# Editing an antibody Fv against a bacterial blue copper protein

The binder covers a surface made mostly of loops, bordered by strand residues and a short helical stretch, on a bacterial blue (type 1) copper domain-containing protein. All structures and binding effects described here are computed, and none is measured.

Target sequence: MGKLRMLAAAGALVLAACSSTPAPQEVRVEATEFAFGPATIEVTAGLPVTLTLANVGSVEHDLTVQEIPLAERSAAEGPMEGHTMSPEAEQAQLHVAAPAGQPAELTFTPTQPGTYEFACSVPGHKEAGMIGTLVVRP

Starting Fv: VH: EVQLVESGGGLVQPGGSLRLSCAASEFTISDYIMSWVRQAPGKGLEWVSVIFKNGVTFYADSVKGRFTISRDSSKNTLYLQMNSLRAEDTAVYYCARGNKHATFDYWGQGTLVTVSS VL: DIQMTQPPSPLFASVGDRVTITCRASQSIELALAWYQQKPGKAPKLLIYKASDLESGVPSRFSGSGSETEFTLTISSLQPDDFATYYCQQAYTPPFTFGQGTKVEIK

Numbering is sequential along each chain, and binder residues are labelled heavy or light. At the start, both chains surround target Phe34. Heavy CDR-H2 reaches target Glu127 and Ala128, CDR-H3 meets Thr32 and Glu33, and CDR-L1 follows the target loop from Ser58 to Glu60. Each trial edits the parent sequence, meaning the best design so far.

## Trial 1: light A32G and light Y92M

Binding with light A32G and Y92M is predicted to improve. In CDR-L3, light Met92 keeps the tyrosine's contact with target Val59 and its backbone hydrogen bond to His125, but gives up Val122. Light Gly32, like the alanine, only grazes target Ser58 and Val59. Heavy Asn54 and His101 gain hydrogen bonds while heavy Lys100 loses one, so smaller, more flexible residues may let the Fv settle differently. Both edits enter the parent sequence.

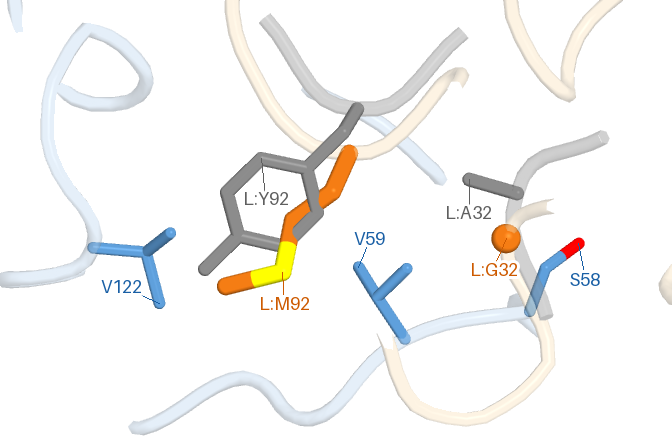
Light Y92M and A32G near target Ser58, Val59 and Val122, with old side chains gray, new ones orange and target residues blue. The close-ups each come from a single predicted structure, whose polar contacts are dashed; the text goes by what most predictions agree on, which may be fewer bonds.

## Trial 2: heavy N54L and light E30Y

Against the target, heavy N54L with light E30Y makes for a worse predicted binder. Leucine cannot reproduce the hydrogen bond from heavy Asn54 to the backbone of target Ala128. Light Tyr30 removes a negative charge beside target Glu60 and bonds to Glu60 and Gly82, but loses the glutamate's bonds to the Glu60 and Ala100 backbones. Either loss could matter, and neither edit is kept.

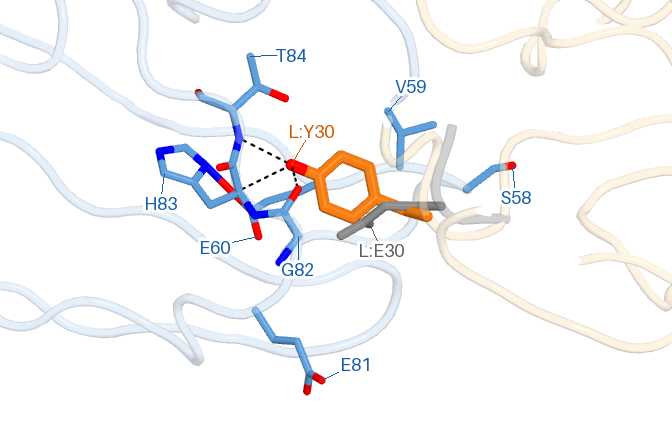
Light E30Y near target Val59, Glu60 and Gly82.

## Trial 3: heavy F52S and heavy K100E

Predicted binding after heavy F52S and K100E is much weaker, and the complex cannot be placed reliably. In the parent sequence, heavy Phe52 lies against target Phe34 and Ala128, a span serine is too small to cover. Heavy Glu100 would also bring a negative charge near target Glu33. Both explanations are inferences, and the pair is dropped.

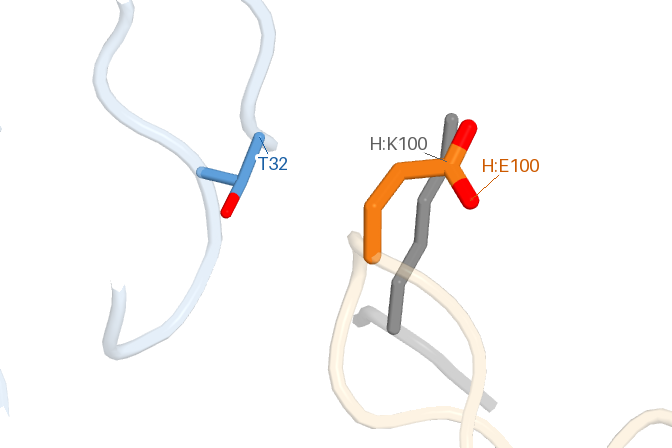
Heavy K100E near target Thr32.

## Trial 4: heavy A102Y and light M92S

As a variant of the parent sequence, heavy A102Y with light M92S is expected to bind far more weakly, and it has no dependable bound structure. Heavy Ala102 rests against target Phe34, where tyrosine may be too bulky. Serine probably cannot replace light Met92 against target Val59. The parent sequence stays.

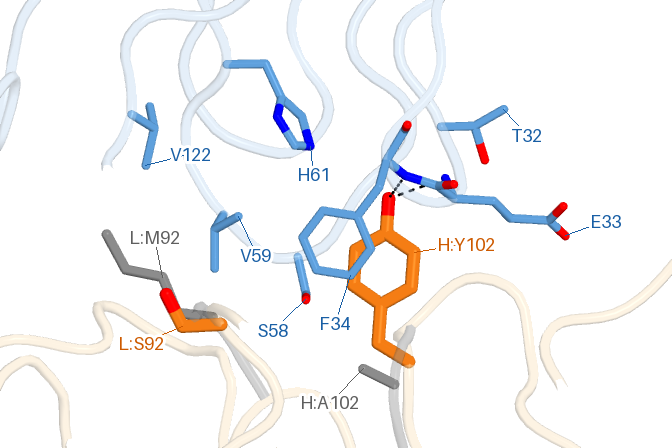
Light M92S and heavy A102Y near target Glu33, Phe34, Val59 and Val122.

## Trial 5: heavy V56K and heavy A102V

Heavy V56K and A102V within the binding region disfavor predicted binding. Heavy Lys56 adds target Ala128 to the valine's contact with Glu127, but forms no salt bridge. Heavy Val102 still meets target Phe34, while heavy Ile33 loses it, perhaps because the branched side chain crowds the site. Both edits are discarded.

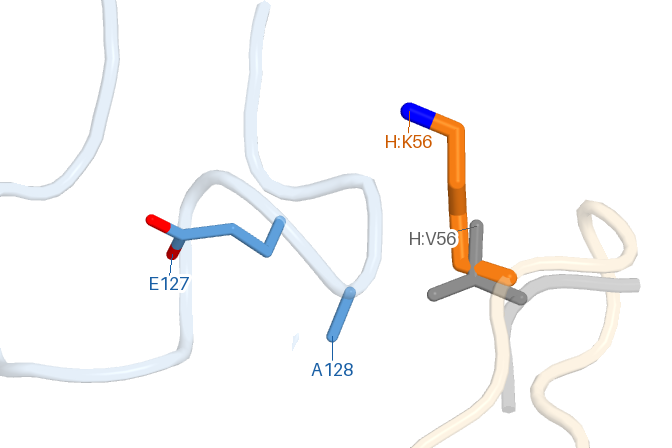
Heavy V56K near target Glu127 and Ala128.

## Trial 6: heavy K100L and light G32D

Binding with heavy K100L and light G32D worsens in the model. Heavy Leu100, much like the lysine, hardly reaches the target. Light Asp32 makes fuller contact with target Ser58 and Val59 than glycine does, but puts its charge beside Glu33. Repulsion is a plausible cost, and hydrogen bonds from heavy Asn54 and light Glu30 also disappear. Neither edit carries forward.

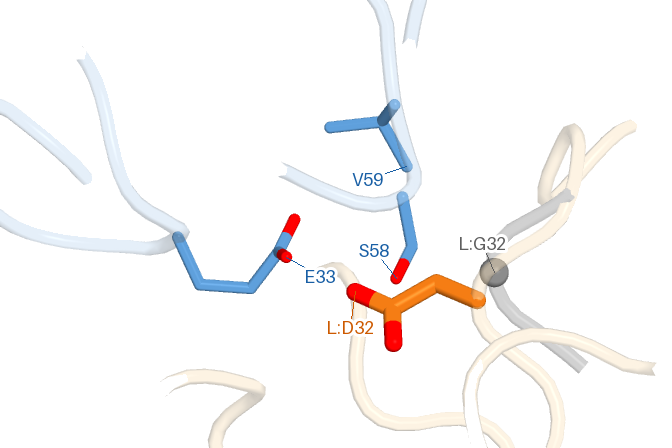
Light G32D near target Glu33, Ser58 and Val59.

## Trial 7: light G32K and light T93V

Against the target, light G32K with T93V makes for a far worse predicted binder, whose position is uncertain. Valine resembles light Thr93 in shape but lacks the hydroxyl for its hydrogen bond to the backbone of target Pro123. Lysine may not fit the space beside target Ser58 and Val59 that glycine leaves. The pair is dropped.

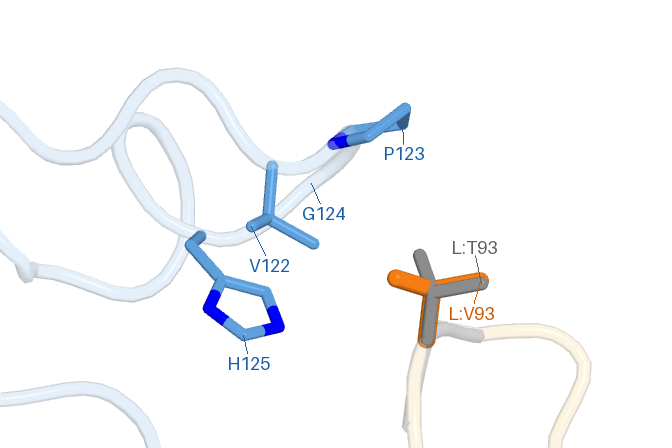
Light T93V, laid onto the parent's pose, near target Val122, Pro123, Gly124 and His125.

## Trial 8: heavy I33L and light E30V

Binding after heavy I33L and light E30V is computed to be weaker. Heavy Leu33 preserves the CDR-H1 contact with target Phe34. Light Val30 keeps target Val59 but loses Glu60 and the hydrogen bonds to the target backbone. This suggests that removing the like charge is not enough when polar bonding goes with it. The parent sequence stands.

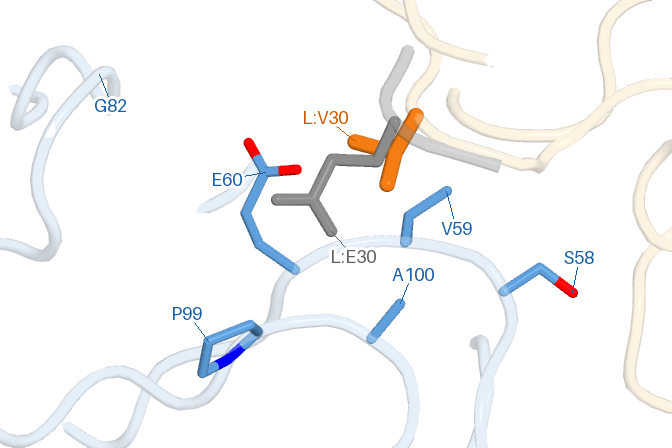
Light E30V near target Val59, Glu60 and Ala100.

## Trial 9: heavy F58N and light E30I

As a variant of the parent sequence, heavy F58N with light E30I is a much weaker predicted binder. Heavy Phe58 touches target Gly124, whereas asparagine finds no lasting partner, and neighboring heavy Asn54 and Val56 lose their contacts too. Light Ile30 covers target Val59 and Glu60 without hydrogen bonding. The interface probably suffers at both ends, and neither edit is kept.

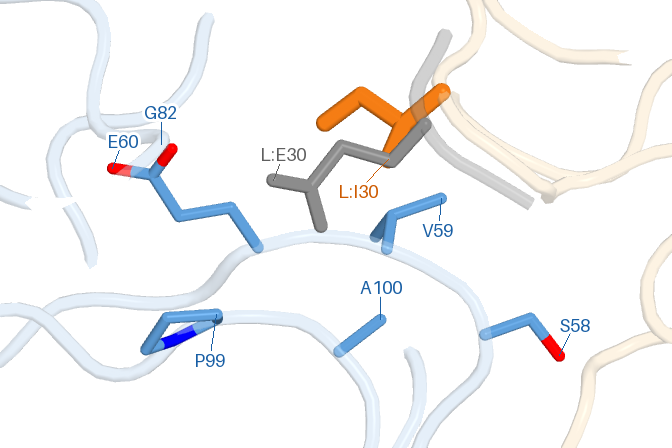
Light E30I near target Val59, Glu60 and Ala100.

## Trial 10: heavy V56Y and light M92S

Heavy V56Y and light M92S are predicted to disfavor binding. Heavy Tyr56 meets target Glu127 just as valine does. Light Ser92 loses methionine's close contact with target Val59 and the backbone bond to His125. Together with trial 4, this suggests that light position 92 needs more bulk than serine offers. Both edits are discarded.

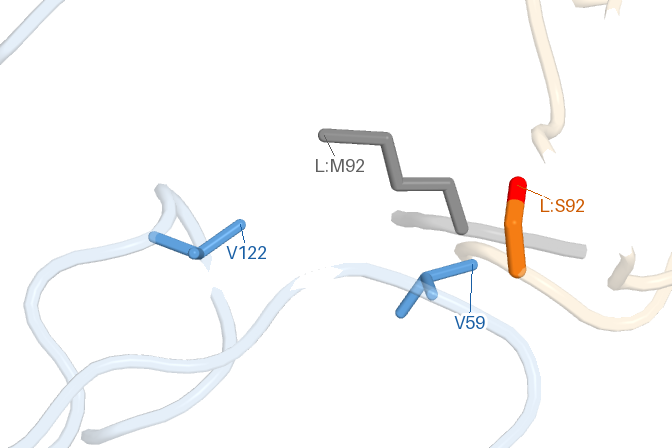
Light M92S near target Val59 and Val122.

## Trial 11: light E30Q and light M92Y

Binding with light E30Q and M92Y is expected to worsen. Light Gln30 sheds the charge and hydrogen bonds to target Glu60, but loses Val59 and Ala100. The restored light Tyr92 regains target Val122 while keeping Val59 and His125. These mixed changes do not clearly explain the result, and the parent sequence stays.

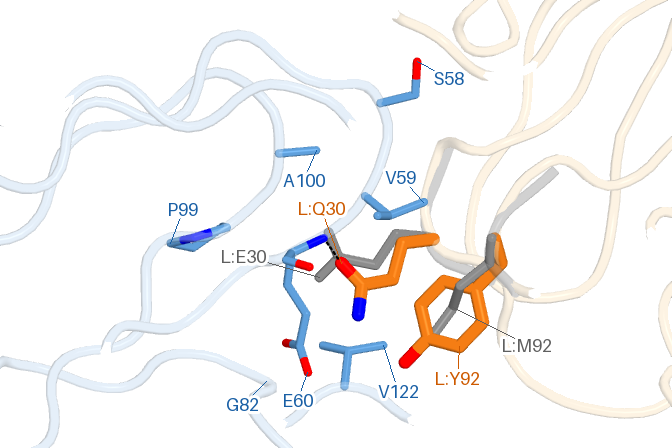
Light E30Q and M92Y near target Val59, Glu60, Ala100 and Val122.

## Trial 12: heavy K100I and light F96D

Against the target, heavy K100I with light F96D makes for a better predicted binder. Where lysine only brushes target Glu33, heavy Ile100 lies against Thr32 and forms a backbone-to-backbone hydrogen bond with Glu33. Its branched side chain may favor the extended backbone that such pairing needs. Light Asp96 gives up phenylalanine's contact with target Phe34, although light Pro94 now meets that ring. Heavy Asn54 loses its hydrogen bond, which therefore seems dispensable. Both edits join the parent sequence, with no proof that each helps.

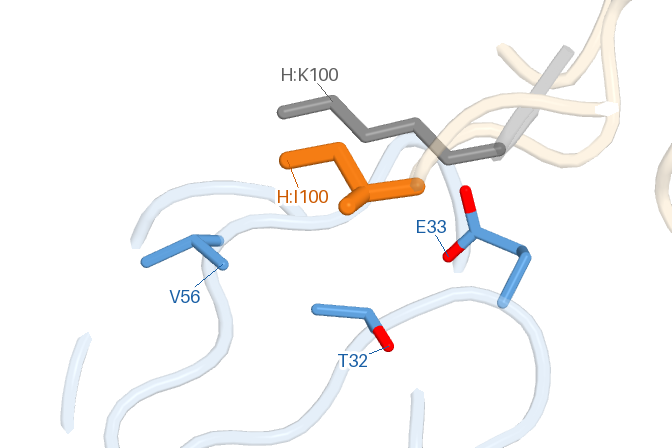
Heavy K100I near target Thr32, Glu33 and Val56.

## Trial 13: heavy N99R and light E30Q

Modelled binding after heavy N99R and light E30Q is far weaker. Heavy Asn99 grazes target Glu33, but arginine makes no stable contact despite its complementary charge. Heavy Ile100 loses its bond to target Glu33 and heavy His101 its bond to Ser58, suggesting a disturbed CDR-H3. Light Gln30 retains target Val59 and the bond to the Glu60 backbone. The pair is dropped.

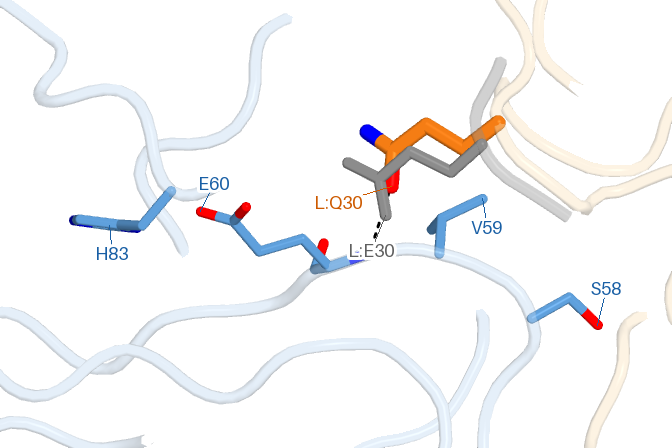
Light E30Q near target Ser58, Val59 and Glu60.

## Trial 14: light E30Q and light A91S

As a variant of the parent sequence, light E30Q with A91S is a stronger predicted binder. Light Gln30 again keeps target Val59 and the bond to the Glu60 backbone, without glutamate's like charge. Light Ser91, like the alanine, only skims target Glu33 and Phe34. Relief of repulsion is plausible, but trials 11 and 13 show that the outcome depends on what accompanies the glutamine. Both edits carry forward.

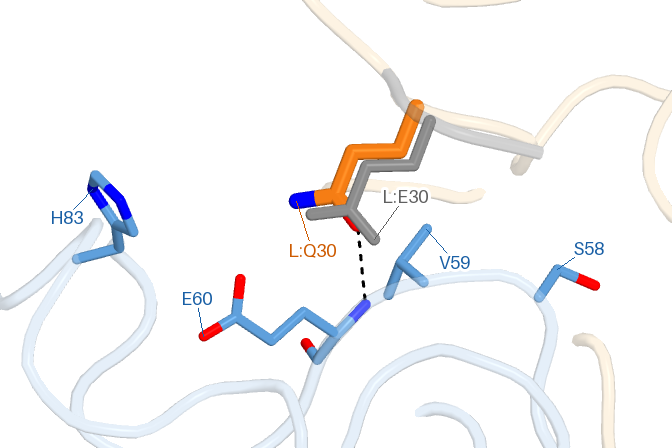
Light E30Q beside target Val59, Glu60 and His83.

## Trial 15: heavy F52W and light S91D

Heavy F52W and light S91D within the binding region disfavor computed binding. Heavy Trp52 keeps phenylalanine's contacts with target Phe34 and Ala128. Light Asp91 replaces a neutral side chain with a negative one close to target Glu33. As in trial 6, repulsion is a likely cause, though the larger ring may contribute. Neither edit is kept.

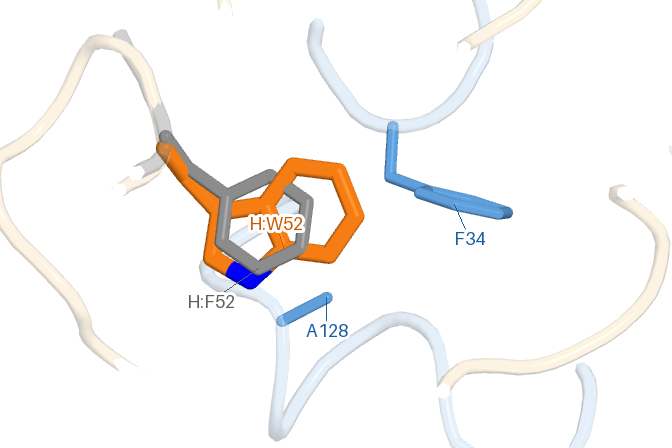
Heavy F52W near target Phe34 and Ala128.

## Trial 16: heavy N54S and light D96L

Binding with heavy N54S and light D96L is predicted to improve. Heavy Ser54 sits against target Gly129, which the larger asparagine only grazes. Light Leu96 restores the contact with target Phe34 that aspartate had given up, and a nonpolar side chain probably suits that ring better. Heavy Ala102 also gains contact with target Glu33. Both edits are kept.

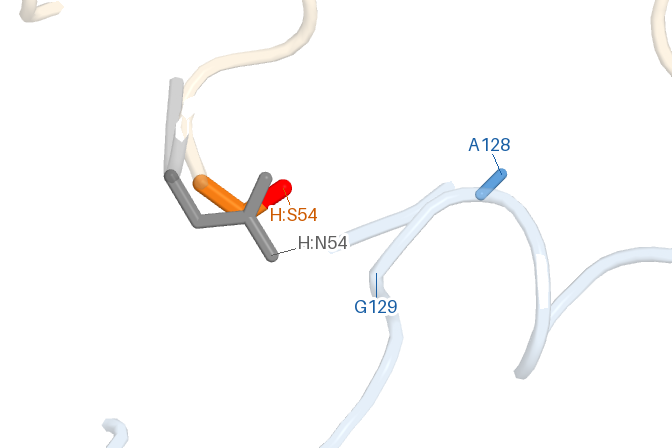
Heavy N54S near target Ala128 and Gly129.

## The final design

The design from trial 16 is the best overall, with a confidently modelled interface and far better predicted binding than the start. It carries heavy N54S and K100I, and light E30Q, A32G, A91S, Y92M and F96L.

Final Fv: VH: EVQLVESGGGLVQPGGSLRLSCAASEFTISDYIMSWVRQAPGKGLEWVSVIFKSGVTFYADSVKGRFTISRDSSKNTLYLQMNSLRAEDTAVYYCARGNIHATFDYWGQGTLVTVSS VL: DIQMTQPPSPLFASVGDRVTITCRASQSIQLGLAWYQQKPGKAPKLLIYKASDLESGVPSRFSGSGSETEFTLTISSLQPDDFATYYCQQSMTPPLTFGQGTKVEIK

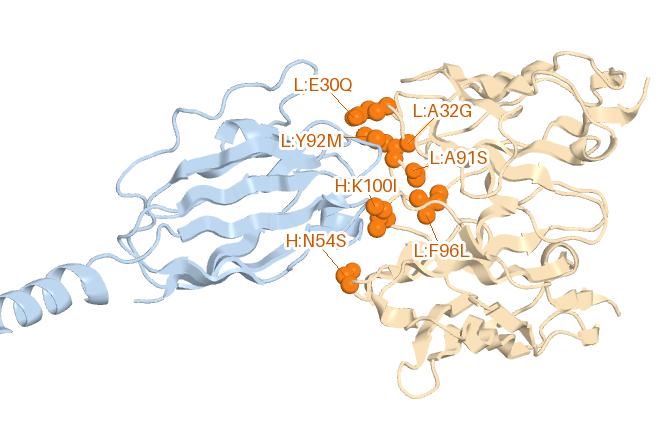
The final complex, with the target pale blue, the binder pale orange and side chains that differ from the start as orange spheres.

## What this target wants from a binder

Because the edits come in pairs, single-position preferences remain inferences. The predictions favor a nonpolar surround for target Phe34, supplied by heavy Phe52, a small heavy Ala102, and light Pro94 and Leu96. Near target Glu127 to Gly129, they favor an aromatic heavy Phe58 with compact heavy Val56 and Ser54.

At target Thr32 and Glu33, the favored arrangement is a branched heavy Ile100 pairing through its backbone, with heavy His101 bonded to Ser58. Along target Val59 and Glu60, it is a neutral, hydrogen-bonding light Gln30 and a long, nonpolar light Met92, with small residues at light positions 32 and 91.

The predictions disfavor negative charges close to target Glu33, purely nonpolar residues at light position 30, and shrinking heavy Phe52, heavy Phe58 or light Met92 to small polar residues. They also count against enlarging heavy Ala102 or light Gly32, and no variant that adds lysine or arginine is predicted to bind this acidic surface better.